# Reading a minibinder interface on a PEGA domain-containing protein

A phenylalanine on a loop of the target, a PEGA domain-containing protein, presents its aromatic ring to a helical minibinder of 92 residues. Nearby lie a tyrosine-bearing strand and a stretch of prolines and charged residues. Every structure and every shift in binding described here is computed, and none has been checked by experiment.

Target sequence: MKNTFLIIFSLLFMLSCDTNDDCAATDPREPAINIRIVDTAGNSLIGENNIYKPSEITLSRGSQEIFLIFNEYNEETYIKLYYPEMESEKDYQLKLNDQEIDILNLRLKNLEGECFDFLSMESFSINGEEIQLDNNSYSYIIRK

Starting binder: RKYSEKEREIIEEGLEILRKAFRKLRREKTEEARKEVIEEVKEAIEKVKDLFSEQEKKQFERLKRKAEEDPDSVEDVILIVLDMLREALYGQ

Computed backbone of the complex, before any changes:
């Protein structure tokens, strides 16, 4: 009985390995972070009628521009940042408008997954200050 | 936004085009496969974009341009468009 249990357990482990080899059927997801920009009262500052217009917000470093997605939740516009092309611990210019640029810096760790590698977000910094993920909104909040 | 059954079928067709394109790119790491995948990404976007808001249409056009101008980015473009379509169908 003891040896039979070990053999069956080993066979189950081998079947799990075979199942993991079917990466082509995996429905992959791209890691991203949500970024909010708010005033002292917590009101969103991003919007076509707000101080930071989506059409004016860019993220770049040198000649590289990082594509930004703007989503809405509860009438608030926020940035959804996909970071697979960003370099860890490099300063990016977050241009909010013609008068205001913040320095965005991410620490990223490459993790090897079964089907593909991905970048894990280790830290988020604005103008040299690390900002913690807000657990209530699941976002990084830039306060102005 | 709620989509009709017909609209959902169109979005699901776009999803399947993108999933097949992603699998092709991962299986065949050649320049020829990459060119085919870029065209498939454009096809999927054109199929679905009229169902989306004006802001989302602009984002789709920028994603098409990124894939055309920076072919090395096409895998990331596929993943972003997949997320947009999954969010439309399933809410996250």
């Amino acid at each position: 009985m003891k040896n039979t249990f070990l053999i069956i357990f080993s066979l189950l482990f081998m079947l799990s390995c075979d199942t993991n080899d079917d990466c082509a059927a995996t429905d992959p997801r791209e890691p991203a972070i949500n970024i909010r920009i708010v005033d002292t009262a917590g009101n969103s500052l991003i919007g076509e009628n707000n101080i930071y217009k989506p059409s004016e917000i860019t993220l770049s470093r040198g000649s590289q521009e990082i594509f930004l997605i703007f989503n809405e939740y509860n009438e608030e516009t926020y940035i959804k940042l996909y970071y697979p092309e960003m370099e860890s611990e490099k300063d990016y210019q977050l241009k909010l408008n013609d008068q205001e640029i913040d320095i965005l810096n991410l620490r990223l760790k490459n993790l090897e997954g079964e089907c593909f590698d991905f970048l894990s977000m280790e830290s988020f910094s604005i103008n040299g200050e690390e900002i913690q993920l807000d657990n209530n909104s699941y976002s990084y909040i830039i306060r102005k | 936004r709620k989509y009709s059954e017909k609209e959902r079928e169109i979005i699901e067709e776009g999803l399947e085009i993108l999933r097949k394109a992603f699998r092709k790119l991962r299986r065949e790491k050649t320049e020829e496969a990459r060119k085919e995948v870029i065209e498939e990404v454009k096809e999927a976007i054109e199929k679905v974009k009229d169902l989306f808001s004006e802001q989302e249409k602009k984002q789709f056009e920028r994603l098409k341009r990124k894939a055309e101008e920076d072919p090395d980015s096409v895998e990331d473009v596929i993943l972003i468009v997949l997320d947009m379509l999954r969010e439309a169908l399933y809410g996250q």

Each candidate makes one or more substitutions in the running best, initially the starting binder, and is compared with it.

## Helix 1 and the loop around target Phe116

Binder Arg26 hydrogen-bonds to the backbone of target Cys115 and rests against target Phe116. What does tyrosine in place of Arg26 do?

Prediction: This candidate comes out far ahead and becomes the running best. Tyr26 keeps the Phe116 contact, though not the hydrogen bond, and the pose shifts, rearranging helix 3's contacts. An aromatic ring plausibly suits Phe116, but the shift may also contribute.

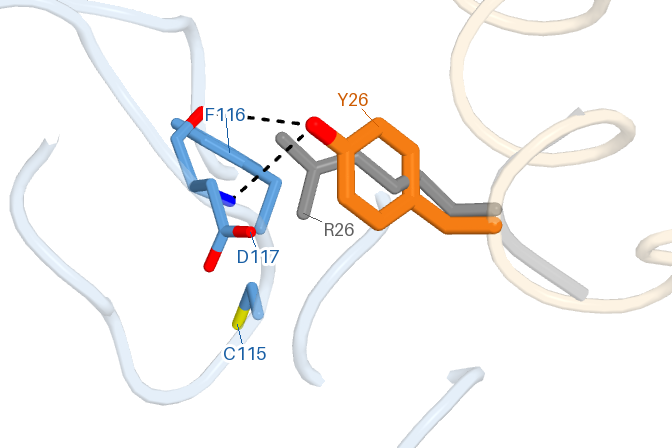
Tyrosine in place of Arg26 near target Cys115, Phe116 and Asp117, with the old binder laid onto the new pose, the old side chain gray, the new one orange and target residues blue. Dashes in these pictures mark polar contacts in a single prediction; the discussion ignores those that don't recur across predictions.

Binder Tyr26 now lies against target Phe116. How does isoleucine in place of Tyr26 fare?

Prediction: Predicted affinity falls sharply, so tyrosine stays. Ile26 still touches Phe116, but binder Ile80 loses target Pro84 and Glu85, and binder Lys58 loses target Phe67. A short, branched side chain seems a poor stand-in for a broad ring.

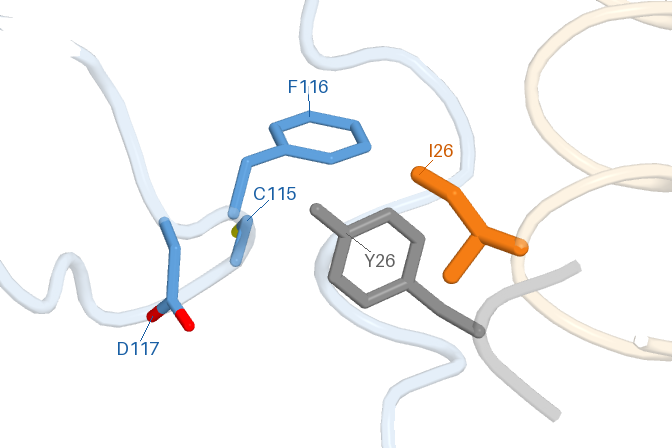
Isoleucine in place of Tyr26, with target Cys115, Phe116 and Asp117.

## Helices 2 to 4

Binder Gln59, on helix 3, touches target Phe67. What follows from phenylalanine in place of Gln59?

Prediction: Predicted affinity rises, and the substitution is carried forward. Phe59 meets target Phe67, Ile69 and Tyr82 together. A nonpolar side chain spanning this hydrophobic patch probably buries it better than a polar amide does.

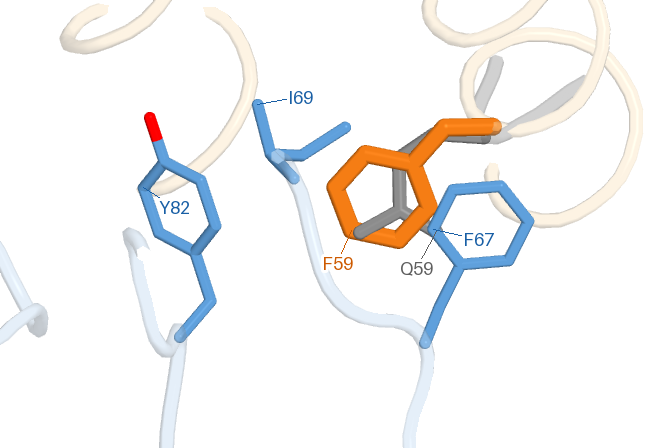
Phenylalanine in place of Gln59, with target Phe67, Ile69 and Tyr82.

Binder Asp83, on helix 4, forms a salt bridge with target Lys80 and a hydrogen bond with target Tyr82, while sitting against the like-charged target Glu30. What about isoleucine in place of Asp83?

Prediction: It scores far below the running best and is dropped. Ile83 retains only the Glu30 contact. The lost polar bonds apparently matter more than any repulsion relieved.

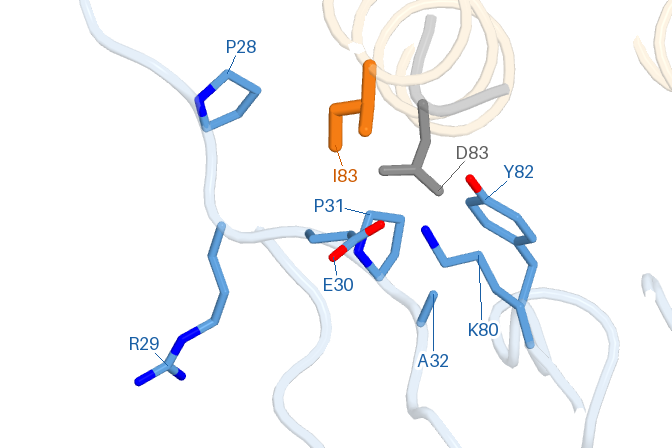
Isoleucine in place of Asp83, with target residues including Glu30, Lys80 and Tyr82.

Binder Arg62, on helix 3, hydrogen-bonds to the backbone of target Glu65 and leans on target Phe67. Does glutamate in place of Arg62 change anything?

Prediction: Predicted affinity is about the same, and arginine remains. Glu62 lacks the hydrogen bond and only grazes Phe67, which suggests that these contacts contribute little.

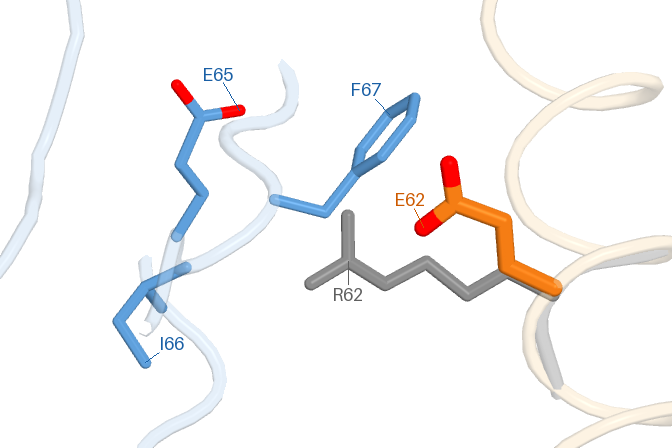
Glutamate in place of Arg62, with target Glu65, Ile66 and Phe67.

Binder Lys47, on helix 2, has no lasting contact with the target. What is the effect of leucine in place of Lys47?

Prediction: The candidate comes out level and is not kept. Leu47 also stays clear of the target, so its greater hydrophobicity has no partner there.

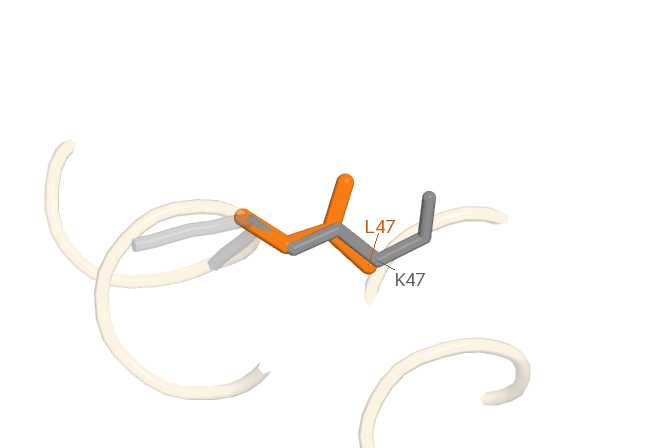
Leucine in place of Lys47, with no target residue near enough to draw.

Binder Ile80, on helix 4, nestles against target Tyr82 and Pro84. Where does leucine in place of Ile80 land?

Prediction: It lands far behind in the prediction, and isoleucine stays. The complex cannot be modelled with confidence, so there are no trustworthy new contacts to explain why. Since the two residues differ only in branching, a close shape requirement is one possibility.

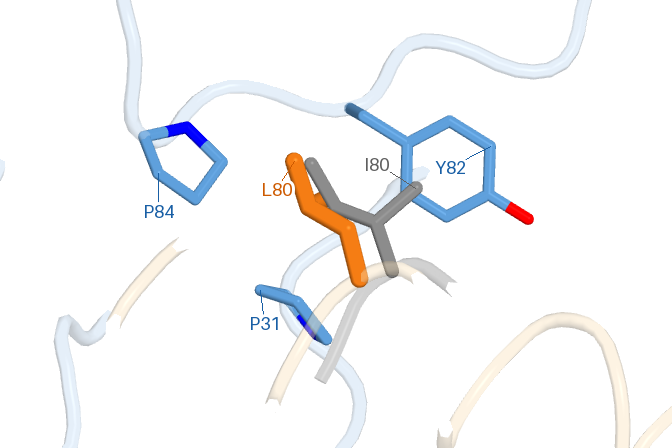
Leucine in place of Ile80, with target Pro31, Tyr82 and Pro84.

## Helices 1 and 3

In the running best, binder Arg19 makes a salt bridge with target Asp27, while binder Tyr26 touches target Cys115 and hydrogen-bonds to the backbone of target Glu114. What comes of methionine in place of Arg19 together with phenylalanine in place of Tyr26?

Prediction: Predicted affinity is lower, and neither is kept. Met19 makes no stable target contact, and Phe26 touches target Cys23, Cys115 and Phe116 but has no hydroxyl for hydrogen bonding. Either lost polar interaction, or both, could be responsible.

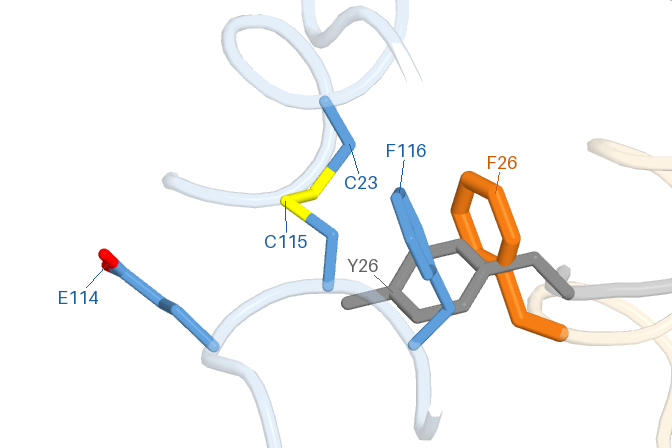
Phenylalanine in place of Tyr26, with target Cys23, Glu114, Cys115 and Phe116.

Binder Phe59 spans target Phe67, Ile69 and Tyr82. How does isoleucine in place of Phe59 compare?

Prediction: This candidate scores well below the running best, which keeps its phenylalanine. Ile59 touches Phe67 and Ile69 but misses Tyr82, and binder Gln55 loses its hydrogen bond to the backbone of target Phe70. Hydrophobicity alone appears insufficient without the shape to cross the patch.

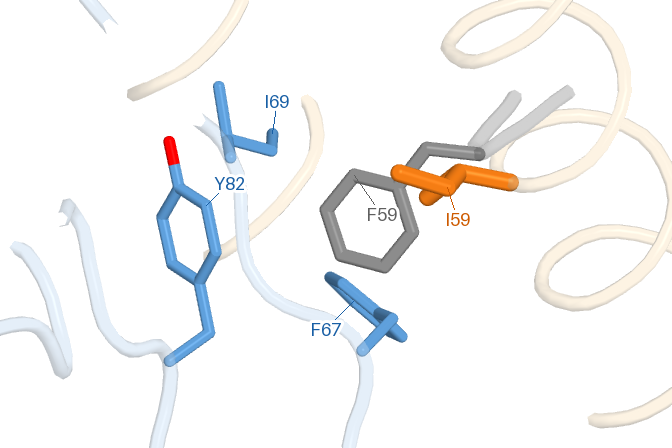
Isoleucine in place of Phe59, with target Phe67, Ile69 and Tyr82.

Binder Arg23 touches target Ala24, and binder Gln55 touches target Ile69 and hydrogen-bonds to the backbone of target Phe70. What happens with tyrosine in place of Arg23 and arginine in place of Gln55?

Prediction: The pair comes out ahead, and both enter the running best. Tyr23 covers target Cys23 as well as Ala24. Arg55 lies along target Phe67 and Phe70 and hydrogen-bonds to the backbone of target Leu68. Broader nonpolar contact at either position could help, but their shares cannot be separated.

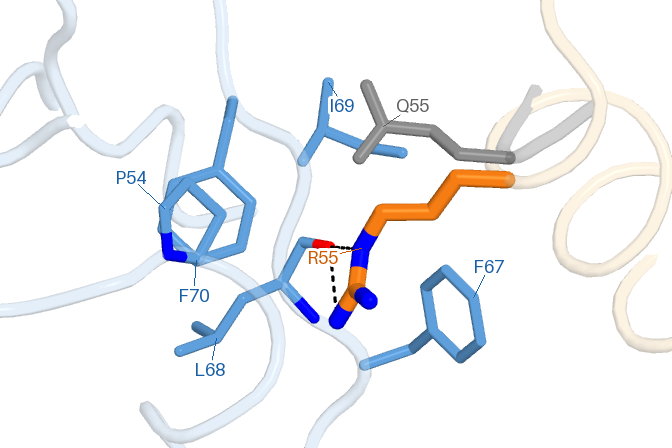
Arginine in place of Gln55, with target Pro54, Phe67, Leu68, Ile69 and Phe70.

Binder Lys66, on helix 3, touches target Glu85. What does glutamate in place of Lys66 bring?

Prediction: Predicted affinity hardly moves, and lysine stays. Glu66 puts a like charge beside Glu85 without evident cost, perhaps because water screens the pair.

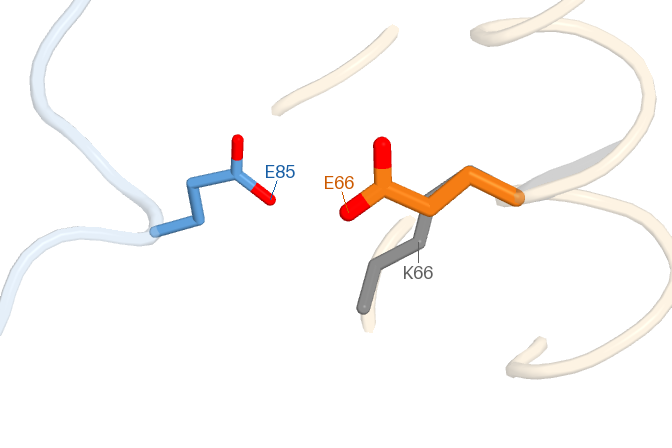
Glutamate in place of Lys66, with target Glu85.

Binder Lys58, also on helix 3, rests on target Phe67. How does glutamate in place of Lys58 do?

Prediction: It scores on a par with the running best and is set aside. Glu58 still touches Phe67, suggesting that this contact uses the side chain's carbon stem more than its charge. Binder Arg62 loses its backbone hydrogen bond with no clear penalty.

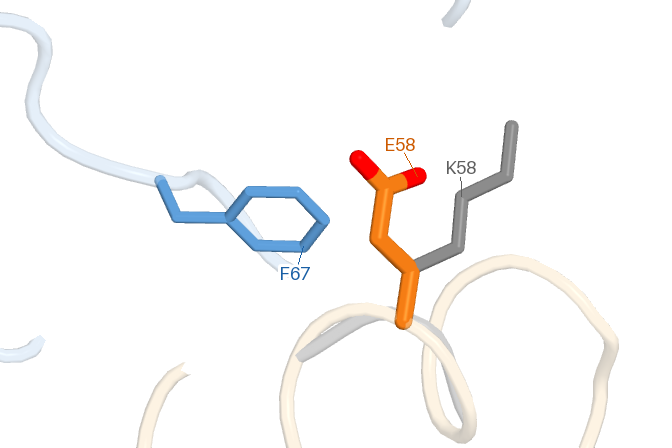
Glutamate in place of Lys58, with target Phe67.

Binder Phe22 contacts target Pro28 and Phe116, and binder Phe59 contacts target Phe67, Ile69 and Tyr82. What results from asparagine in place of Phe22 plus leucine in place of Phe59?

Prediction: Predicted affinity is essentially unchanged, and both phenylalanines remain. Asn22 only brushes its neighbors, while Leu59, unlike isoleucine, reaches Tyr82 along with Phe67 and Ile69. Reach may therefore matter more than aromaticity at position 59, although the paired substitutions could mask each other's effects.

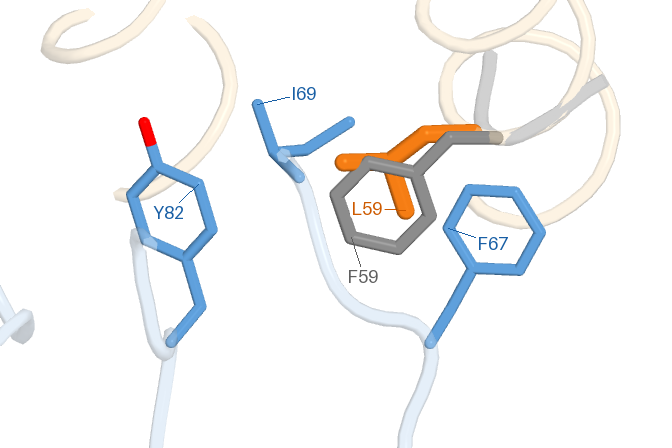
Leucine in place of Phe59, with target Phe67, Ile69 and Tyr82.

## The binder's C-terminal end and helix 3

Binder Gln92, at the end of the chain, makes no persistent target contact. What about leucine in place of Gln92?

Prediction: The candidate comes out even and is not adopted. Leu92 reaches target Tyr73 and Tyr78, while binder Lys66 loses target Glu85. A chain end may be too mobile for its new contacts to add much.

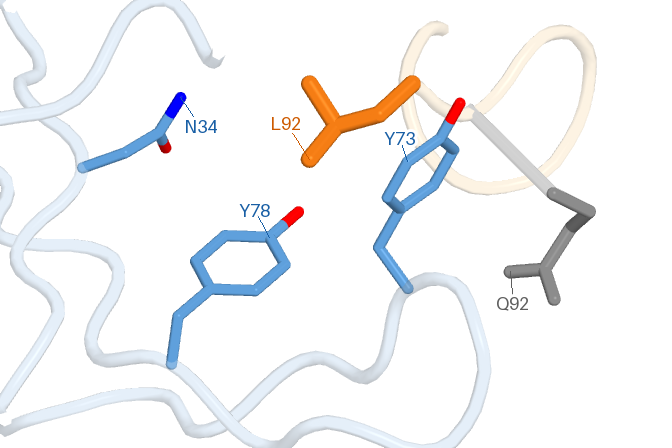
Leucine in place of Gln92 near target Asn34, Tyr73 and Tyr78, with the old binder laid onto the new pose.

Binder Glu87, on helix 4, forms a salt bridge with target Lys80. What does threonine in place of Glu87 do?

Prediction: Predicted affinity holds steady, and glutamate is retained. Thr87 hydrogen-bonds to Lys80, so a neutral polar partner seems adequate here.

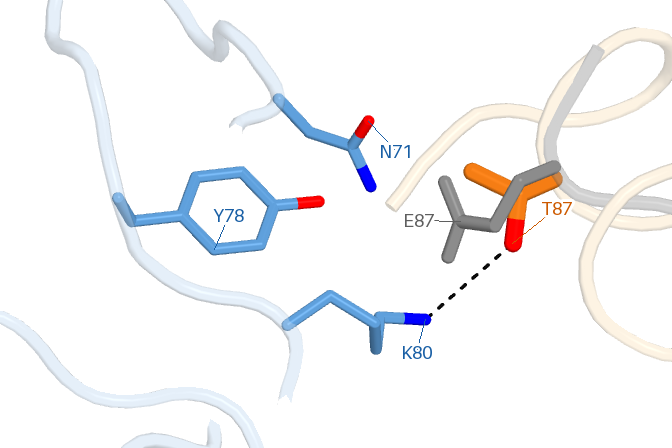
Threonine in place of Glu87, with target Asn71, Tyr78 and Lys80.

Binder Lys66 still sits against target Glu85. How does asparagine in place of Lys66 fare?

Prediction: It scores about level, leaving lysine in position. Asn66 hydrogen-bonds to Glu85, yet positive, negative and neutral side chains all fare alike, implying that little depends on this pairing.

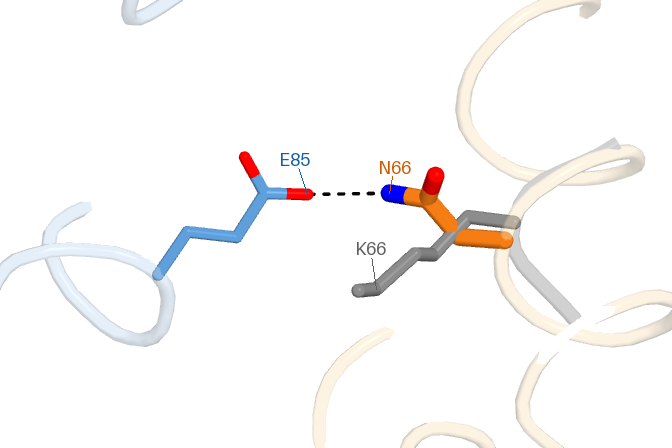
Asparagine in place of Lys66, with target Glu85.

Binder Arg62 touches target Phe67 and hydrogen-bonds to the backbone of target Glu65. What follows from histidine in place of Arg62?

Prediction: There is no appreciable change in predicted affinity, so arginine stays. His62 keeps Phe67 and hydrogen-bonds to target Glu85. Meanwhile binder Arg55 trades its backbone hydrogen bond from target Leu68 to target Pro54, and it and binder Lys58 leave Phe67. This region seems to accommodate several comparable arrangements.

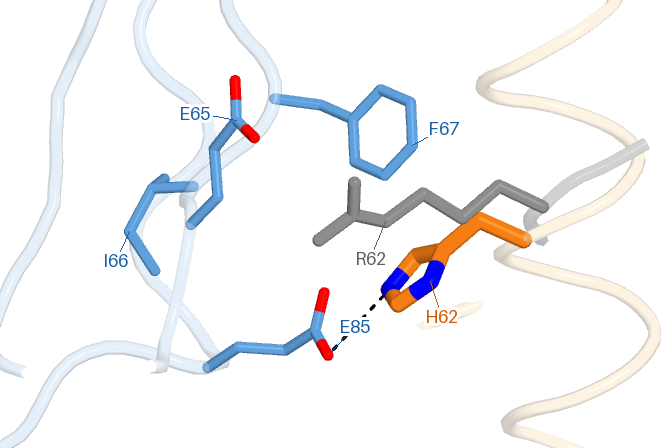
Histidine in place of Arg62, with target Glu65, Ile66, Phe67 and Glu85.

## What the target wants

The overall best has tyrosine in place of Arg23, tyrosine in place of Arg26, arginine in place of Gln55 and phenylalanine in place of Gln59. Its predicted affinity is far higher than the starting binder's, and its interface is modelled with confidence.

Final binder: RKYSEKEREIIEEGLEILRKAFYKLYREKTEEARKEVIEEVKEAIEKVKDLFSEREKKFFERLKRKAEEDPDSVEDVILIVLDMLREALYGQ

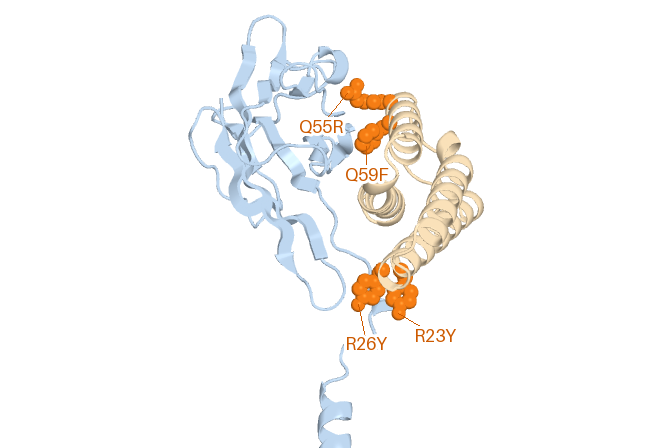
The whole final complex, with the target pale blue, the binder pale orange and side chains that differ from the start as orange spheres.

The predictions favor tyrosine at binder position 26, beside target Cys115 and Phe116, and a nonpolar side chain at 59 that spans target Phe67, Ile69 and Tyr82. Phenylalanine does this, and leucine may too. On helix 4 they favor keeping Ile80 against target Tyr82 and Pro84, and Asp83 bonded to target Lys80 and Tyr82.

Binder Tyr23 and Arg55 are supported as a pair, and keeping the salt bridge from binder Arg19 to target Asp27 is prudent, though it was never tested alone. Binder positions 47, 58, 62, 66, 87 and 92 tolerate the substitutions tried. The predictions argue against isoleucine at 26, 59 or 83, leucine at 80, and giving up the polar groups of Arg19 and Tyr26 together.